# An antibody Fv against a helical face of a tautomerase-like protein

The surface this antibody covers is mostly one face of a helix, with a hydrophobic middle, acidic side chains along its length, and a short loop and helical turn beyond it. It belongs to a bacterial 4-oxalocrotonate tautomerase-like domain-containing protein.

Target sequence: MPHISIKHFPKALTQEQKNYLSEMITITIQDVFQCDKSVISIATEAIEQSDWGILVYEPEIEKKQKNLVKKPNY

Starting Fv: VH: QVQLVQSGAEVKKPGASVKVSCKASGYDFNYYKMVWVRQAPGQGLEWMGDLYPNIGLIFYSENFKGRVTMTRDTSTSTVYMELSSLRSEDTAVYYCARGDLASHGIDHWGQGTLVTVSS VL: DIQMTQSPSSLSASVGDRVTITCQASQDISNELSWYQQKPGKAPKLLIYYADDLADGVPSRFSGSGSGQDYTLTISSLQPEDFATYYCLQGDTRQLTFGQGTKLEIK

Backbone model:
Amino acid sequence: MPHISIKHFPKALTQEQKNYLSEMITITIQDVFQCDKSVISIATEAIEQSDWGILVYEPEIEKKQKNLVKKPNY
Amino acid sequence: QVQLVQSGAEVKKPGASVKVSCKASGYDFNYYKMVWVRQAPGQGLEWMGDLYPNIGLIFYSENFKGRVTMTRDTSTSTVYMELSSLRSEDTAVYYCARGDLASHGIDHWGQGTLVTVSS
Amino acid sequence: DIQMTQSPSSLSASVGDRVTITCQASQDISNELSWYQQKPGKAPKLLIYYADDLADGVPSRFSGSGSGQDYTLTISSLQPEDFATYYCLQGDTRQLTFGQGTKLEIK
């Protein structure tokens, strides 16, 4: 039951961009986790730049460094 | 207006190869998949493969794996399908078509390209 | 691979009839089922996607239903332009599979 949560700065995404994002992530998750696409969920959440530190950086990146599959350069 | 325009009919001998082109217009080429489907005379539809033009990801039908090669040129919004080692049973109309990435419906089809394989 | 079996292979009907065509998948395909109409000498045309969603510009006399392994295309009142061959397609797996087709002829 993979769930992918994407938190990002505000950005106006077209429906075509959302569809592409969903399709490509689903393909990758199916290959890696060997699961049916029906059990995969993908959510996006826009986070204001001024809130990034307290809502995302500290709790998800800084405090969970060992869990990061890919680390940022900041 | 979405359009898929295919190259013209071809006559080939057994053992040759054929390359069919499909030029897309009227939409963002990178945000839909391209599907190749063939239909032998009097027969049903047969899926050949899916191509995702943005990154060049391809899923080939197992029935054609090893004989079919699909490519794209993003600068001209064109996809190509090449079928090698042609046999008489490869005589068919070859379609390119656009697949929606949300619904997976194949919502726009090219006019088809007749490939005839005869001695 | 998922096998798709359409029924019937052909049928004859009159203008105004209610017609049903079925597709059975060899496994659950989670509504990843689309329906296509093809007239002689022409490319197929999308009618239904996601088992029951009507494609743009398709008349409301067409409808889709079903779930799991069993799916149905219904034409509520057959029109002269509906005489064609109909195909289902499963898109649940990376190996897409068409049904063998159903030829609908005028009686």

The helix presents Glu16, Gln17, Asn19, Tyr20, Glu23, Met24, Ile27 and Asp31, and is covered mainly by the heavy-chain CDRs. The light chain reaches Asp31 and the neighbouring patch of Asp36, Lys37 and Ser38. Antibody residues are always labelled heavy-chain or light-chain here, and unlabelled ones are the target's. Numbering is sequential along each chain.

The structures and the effect of every mutation are inferred from computation, and nothing is measured. Each mutant is built on and compared with the baseline, the best design up to that point.

## The Asp36 loop and the centre of the helix

The light-chain D92Y mutant is predicted to be a better binder than the starting Fv. The original CDR-L3 aspartate sits near Asp36, acid against acid. Tyrosine hydrogen-bonds to Asp36 instead, rests against both Asp36 and Lys37, and takes over a backbone hydrogen bond to Lys37 from light-chain Gly91. Trading repulsion for a ring with a donor hydroxyl probably explains the gain, and this becomes the baseline.

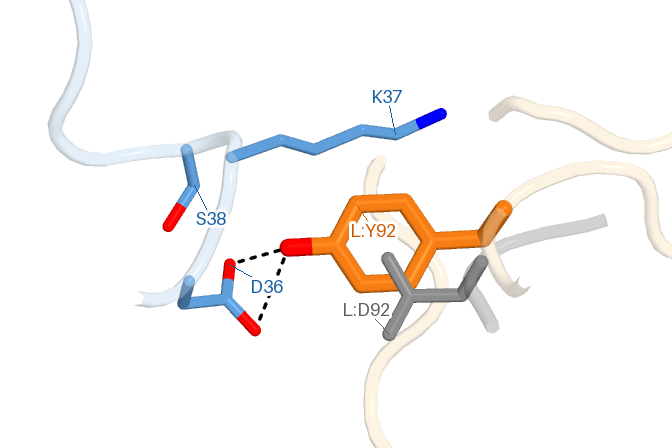
Light-chain D92Y beside Asp36, Lys37 and Ser38, with the old side chain gray, the new one orange and the target's residues blue. Only one of the repeated predictions is pictured each time, with dashes for its possible hydrogen bonds; the text counts only contacts that most of the models share.

With heavy-chain Y52W and L101R together, predicted binding suffers badly. In the baseline, the CDR-H2 tyrosine hydrogen-bonds to Glu23 and touches Met24 and Ile27, while the CDR-H3 leucine lies against Asn19, Tyr20 and Glu23. The mutant cannot be placed reliably on the target. Larger side chains may crowd this central region, but we cannot tell which is responsible.

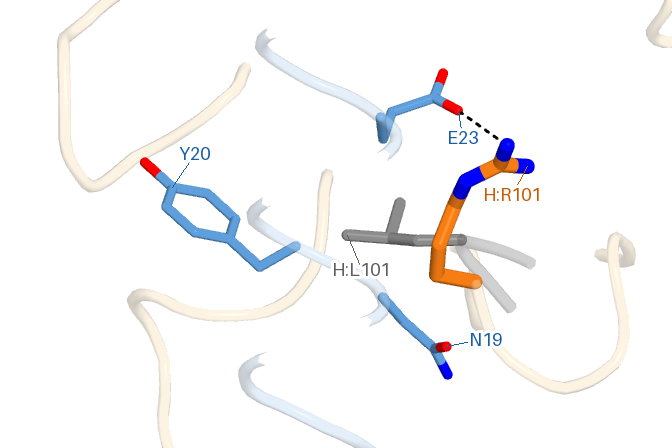
Heavy-chain L101R, shown with Asn19, Tyr20 and Glu23.

## Around Tyr20 and Glu23

The heavy-chain Y31S substitution sharply reduces predicted affinity. This CDR-H1 tyrosine spans Glu16, Gln17 and Tyr20, whereas serine reaches only Glu16. Serine still has a hydroxyl, so the missing ring, and the helix surface it covers, is the likely cause.

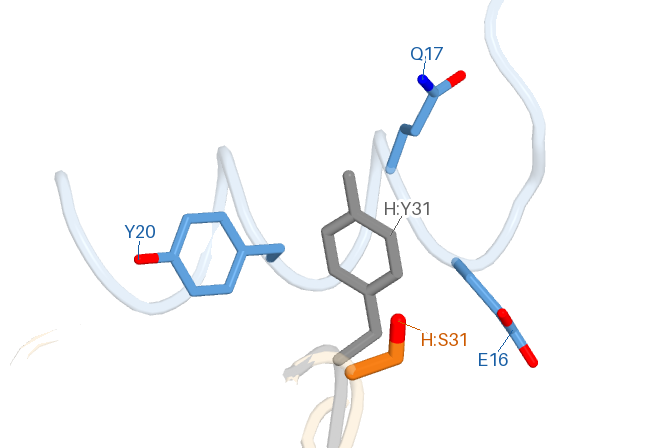
Heavy-chain Y31S, shown with Glu16, Gln17 and Tyr20.

The heavy-chain I55N mutant is expected to gain affinity, and it becomes the baseline. Both side chains only graze Tyr20 and Met24 from CDR-H2, and heavy-chain Tyr52 actually loses its contact with Ile27, so the contacts do not explain the gain. A small polar residue may simply suit this rim position better.

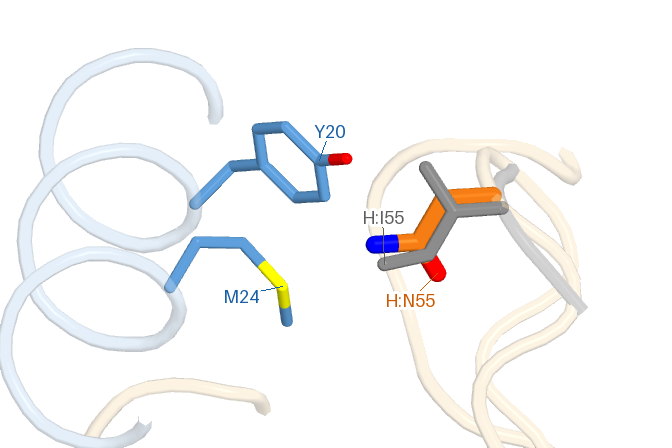
Heavy-chain I55N, shown with Tyr20 and Met24.

Combining heavy-chain F59W and H104R gives a worse predicted binder than the baseline. Tryptophan meets Ile27 just as phenylalanine does. The CDR-H3 histidine, however, hydrogen-bonds to Glu23, and arginine finds no lasting partner despite its complementary charge. That lost bond is a plausible cause, although the pair does not isolate it.

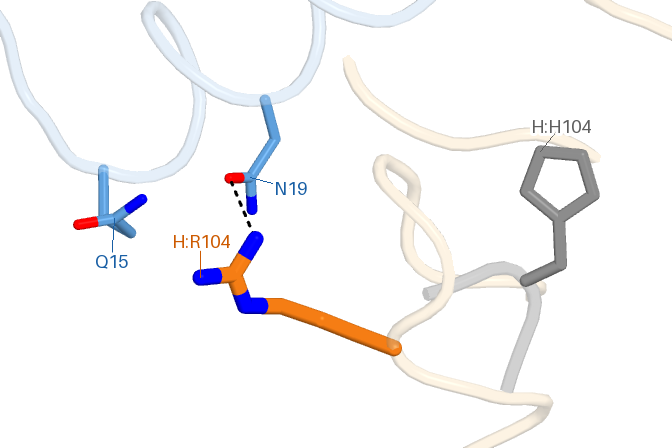
Heavy-chain H104R with Gln15 and Asn19, the old binder superimposed on the new pose.

## Hydrogen bonds along the edges

With light-chain Y92L, modelled binding weakens. Leucine still lies against Asp36 and Lys37, but the side-chain hydrogen bond to Asp36 and the backbone one to Lys37 disappear. New bonds form elsewhere, from heavy-chain His104 to Lys37 and light-chain Ser30 to Ser38, and the bond to Tyr20 passes from heavy-chain Asn54 to heavy-chain Asn55. These evidently do not compensate, suggesting that tyrosine offers more than hydrophobic bulk.

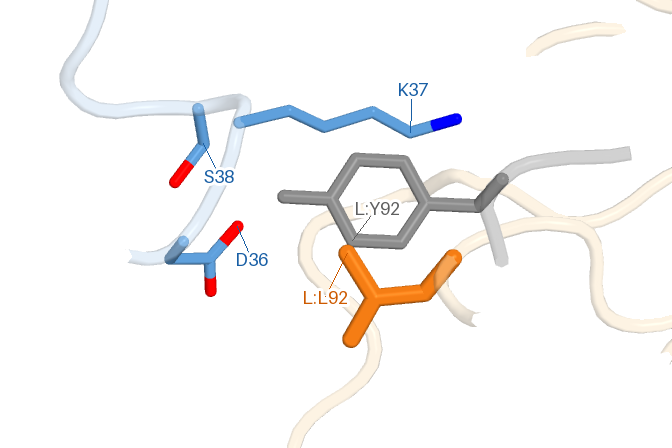
Light-chain Y92L, shown with Asp36, Lys37 and Ser38.

The heavy-chain N54W substitution lowers predicted affinity. The CDR-H2 asparagine both touches Tyr20 and hydrogen-bonds to it, while tryptophan keeps only the touch. The cost may come from leaving Tyr20 with no replacement hydrogen bond, or from fitting a large indole into this loop.

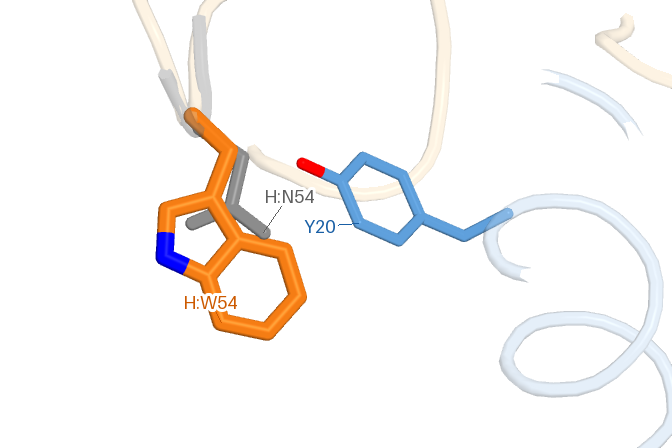
Heavy-chain N54W, shown with Tyr20.

The heavy-chain D100Y mutant is expected to lose affinity. Aspartate and tyrosine alike only brush Asn19, so the ring adds little. Nearby, heavy-chain His104 gives up its hydrogen bond to Glu23, and the backbone of heavy-chain Ala102 makes one instead. The effect looks indirect, perhaps a less favourable arrangement of CDR-H3.

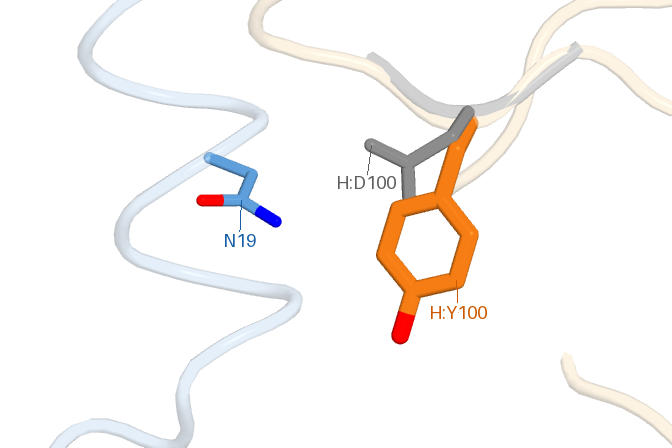
Heavy-chain D100Y, shown with Asn19.

The heavy-chain N55F mutant is computed to bind less well than the baseline. Phenylalanine skims Tyr20 and no longer reaches Met24. Further along, heavy-chain Tyr52 regains Ile27, while light-chain Arg94 abandons its salt bridge with Asp31 and its hydrogen bond to the Ile27 backbone, pairing with Glu23 and leaning on Ile27 instead. A bulky hydrophobe at this rim seems to shift the whole fit.

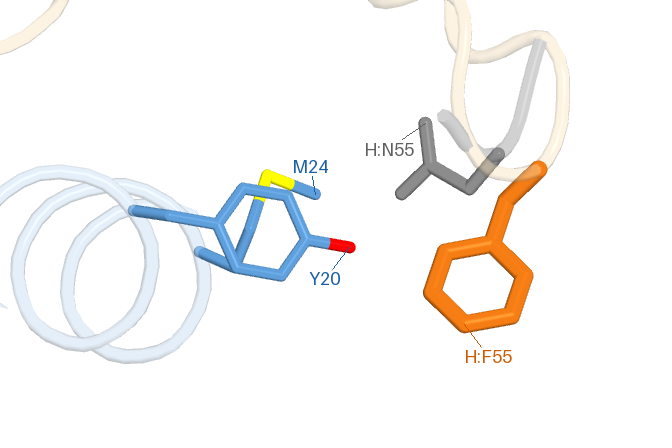
Heavy-chain N55F, shown with Tyr20 and Met24.

With light-chain S30T, predicted binding is essentially unaffected, and the baseline keeps serine. Either residue makes only glancing contact with Ser38 from CDR-L1, so the extra methyl group presumably has little to meet or disturb.

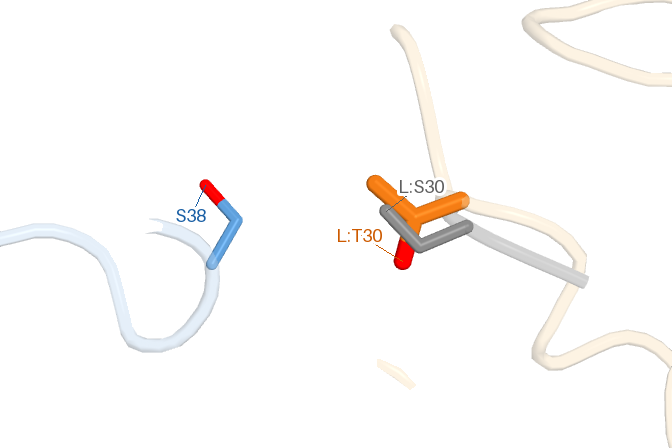
Light-chain S30T, shown with Ser38.

## From Glu16 to Ile27

The heavy-chain Y31G substitution greatly reduces predicted affinity. Glycine loses Gln17 and Tyr20 and scarcely reaches Glu16. The hydrogen bond from heavy-chain Tyr32 to Glu16 goes too, while heavy-chain Asn55 replaces heavy-chain Asn54 as the partner of Tyr20 and heavy-chain Leu57 picks up Met24. As with serine, removing the ring appears to uncover this end of the helix.

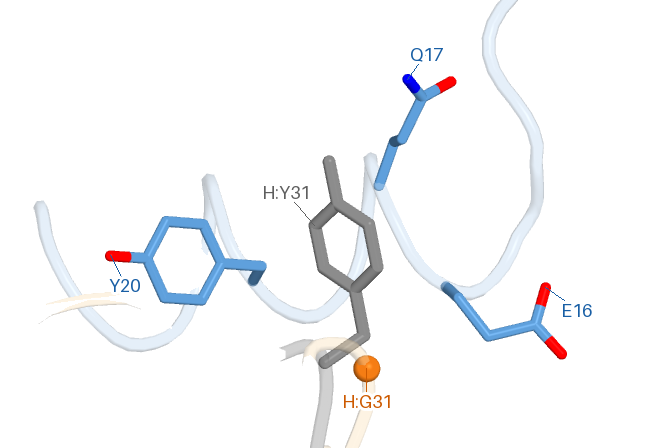
Heavy-chain Y31G, shown with Glu16, Gln17 and Tyr20.

The mutant carrying heavy-chain Y31P and N55V is expected to lose a great deal of affinity. Proline retains just a trace of contact with Glu16, and valine grazes Tyr20 and Met24 much as asparagine does. The serine and glycine results suggest that losing the tyrosine would be enough, though valine may contribute.

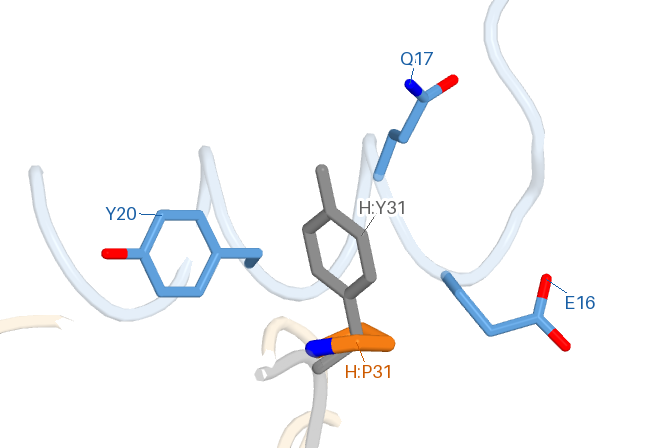
Heavy-chain Y31P, shown with Glu16, Gln17 and Tyr20.

The heavy-chain F59V mutant is predicted to bind about as well as the baseline, and is not carried forward. Valine falls short of Ile27, heavy-chain Leu57 also leaves that residue, and light-chain Arg94 loses its hydrogen bond to the Ile27 backbone. That all this costs so little suggests Ile27 is a minor part of the grip.

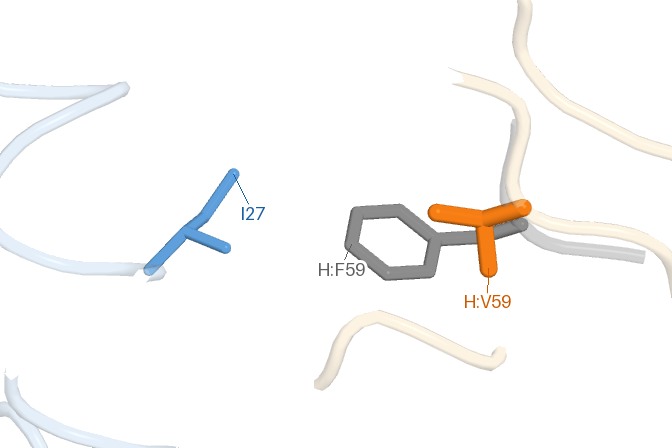
Heavy-chain F59V, shown with Ile27.

## Charges at either end of the site

With heavy-chain D28K, predicted binding suffers. The CDR-H1 aspartate lies near Glu16, so reversing its charge looks attractive on paper. Yet lysine hardly reaches Glu16 and forms no salt bridge, and the only other change is that heavy-chain Tyr52 regains Ile27. These contacts leave the loss unexplained.

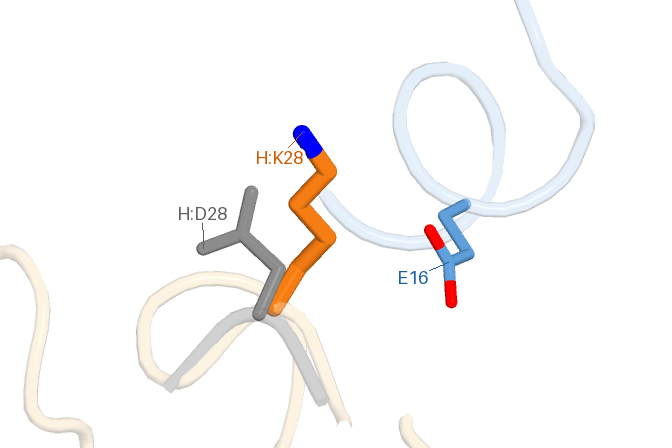
Heavy-chain D28K, shown with Glu16.

The light-chain Y92E substitution severely reduces modelled affinity. Glutamate puts a negative charge back against Asp36 and loses the tyrosine's hydrogen bonds and its contact with Lys37. The salt bridges from light-chain Glu32 to Lys37 and light-chain Arg94 to Asp31 also break, despite new hydrogen bonds from light-chain Gly91 to Lys37 and light-chain Ser30 to Ser38. Repulsion probably unsettles this whole side of the interface.

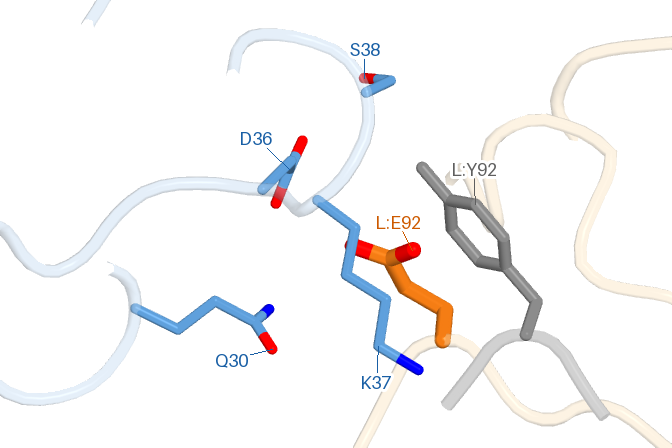
Light-chain Y92E, shown with Gln30, Asp36, Lys37 and Ser38.

## CDR-H2 and CDR-H3 across the helix

The mutant with heavy-chain N54L and G105A is expected to gain affinity, and both mutations enter the baseline. Leucine lies against Tyr20 without the asparagine's hydrogen bond, but heavy-chain Asn55 now supplies one, a replacement not seen in the tryptophan mutant. Heavy-chain Leu57 also gains Met24. Neither glycine nor alanine holds any contact with the target, though alanine might stiffen CDR-H3. The credit cannot be divided between the mutations.

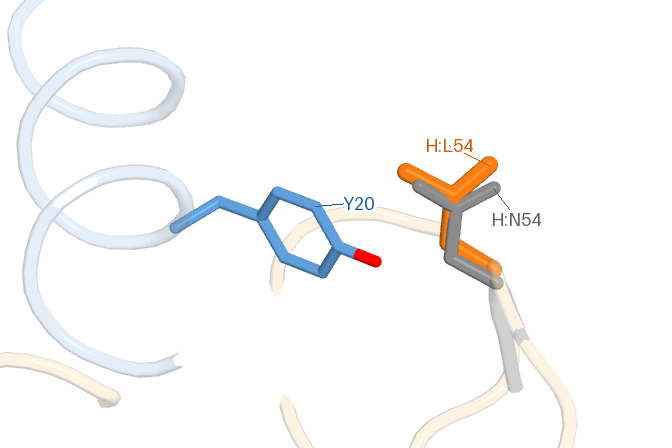
Heavy-chain N54L, shown with Tyr20.

Heavy-chain Y52T with A102Q makes a far worse predicted binder than the baseline. Threonine touches Tyr20 and Met24 but loses the tyrosine's hydrogen bond and contact with Glu23, and heavy-chain His104 no longer rests against Glu23 either. Glutamine meets Asn19 more fully than alanine does. The loosened hold on Glu23 is the likeliest cause, although neither mutation is tested alone.

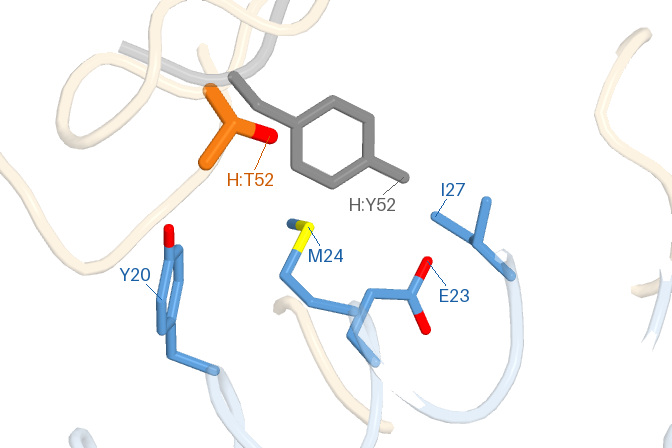
Heavy-chain Y52T, shown with Tyr20, Glu23, Met24 and Ile27.

## What this surface wants

The best design overall carries light-chain D92Y and heavy-chain I55N, N54L and G105A. It is predicted to bind far better than the starting Fv, with a confidently modelled interface.

Final Fv: VH: QVQLVQSGAEVKKPGASVKVSCKASGYDFNYYKMVWVRQAPGQGLEWMGDLYPLNGLIFYSENFKGRVTMTRDTSTSTVYMELSSLRSEDTAVYYCARGDLASHAIDHWGQGTLVTVSS VL: DIQMTQSPSSLSASVGDRVTITCQASQDISNELSWYQQKPGKAPKLLIYYADDLADGVPSRFSGSGSGQDYTLTISSLQPEDFATYYCLQGYTRQLTFGQGTKLEIK

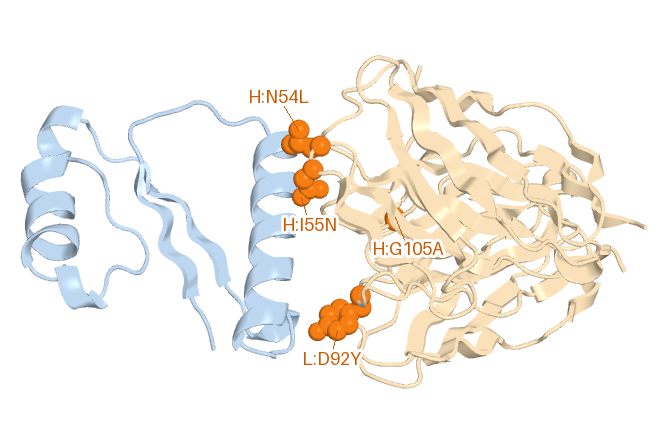
The whole final complex, with the target pale blue, the binder pale orange and the side chains that differ from the start as orange spheres.

The predictions most clearly favor tyrosines at both ends of the site. Heavy-chain Tyr31 covers Glu16, Gln17 and Tyr20, and every small replacement tried fares badly. Light-chain Tyr92 combines a ring against Asp36 and Lys37 with a hydrogen bond to Asp36, which neither leucine nor an acid matches. Salt bridges from light-chain Glu32 to Lys37 and light-chain Arg94 to Asp31 flank it.

In the middle, the predictions favor keeping heavy-chain Tyr52 and His104 hydrogen-bonded to Glu23, and heavy-chain Leu101 against Asn19 and Tyr20, although that evidence comes from double mutants. Tyr20 appears to suit a medium-sized hydrophobe beside a small polar partner, here heavy-chain Leu54 and Asn55. Heavy-chain position 59 tolerates valine, and light-chain position 30 tolerates threonine.

The models argue against an acid facing Asp36, shrinking heavy-chain Tyr31, and large aromatics at heavy-chain positions 54, 55 and 100. Nor do they reward positive charge simply because the helix is acidic: no mutant with an added lysine or arginine improves, and a charge probably helps only where it can reach its partner.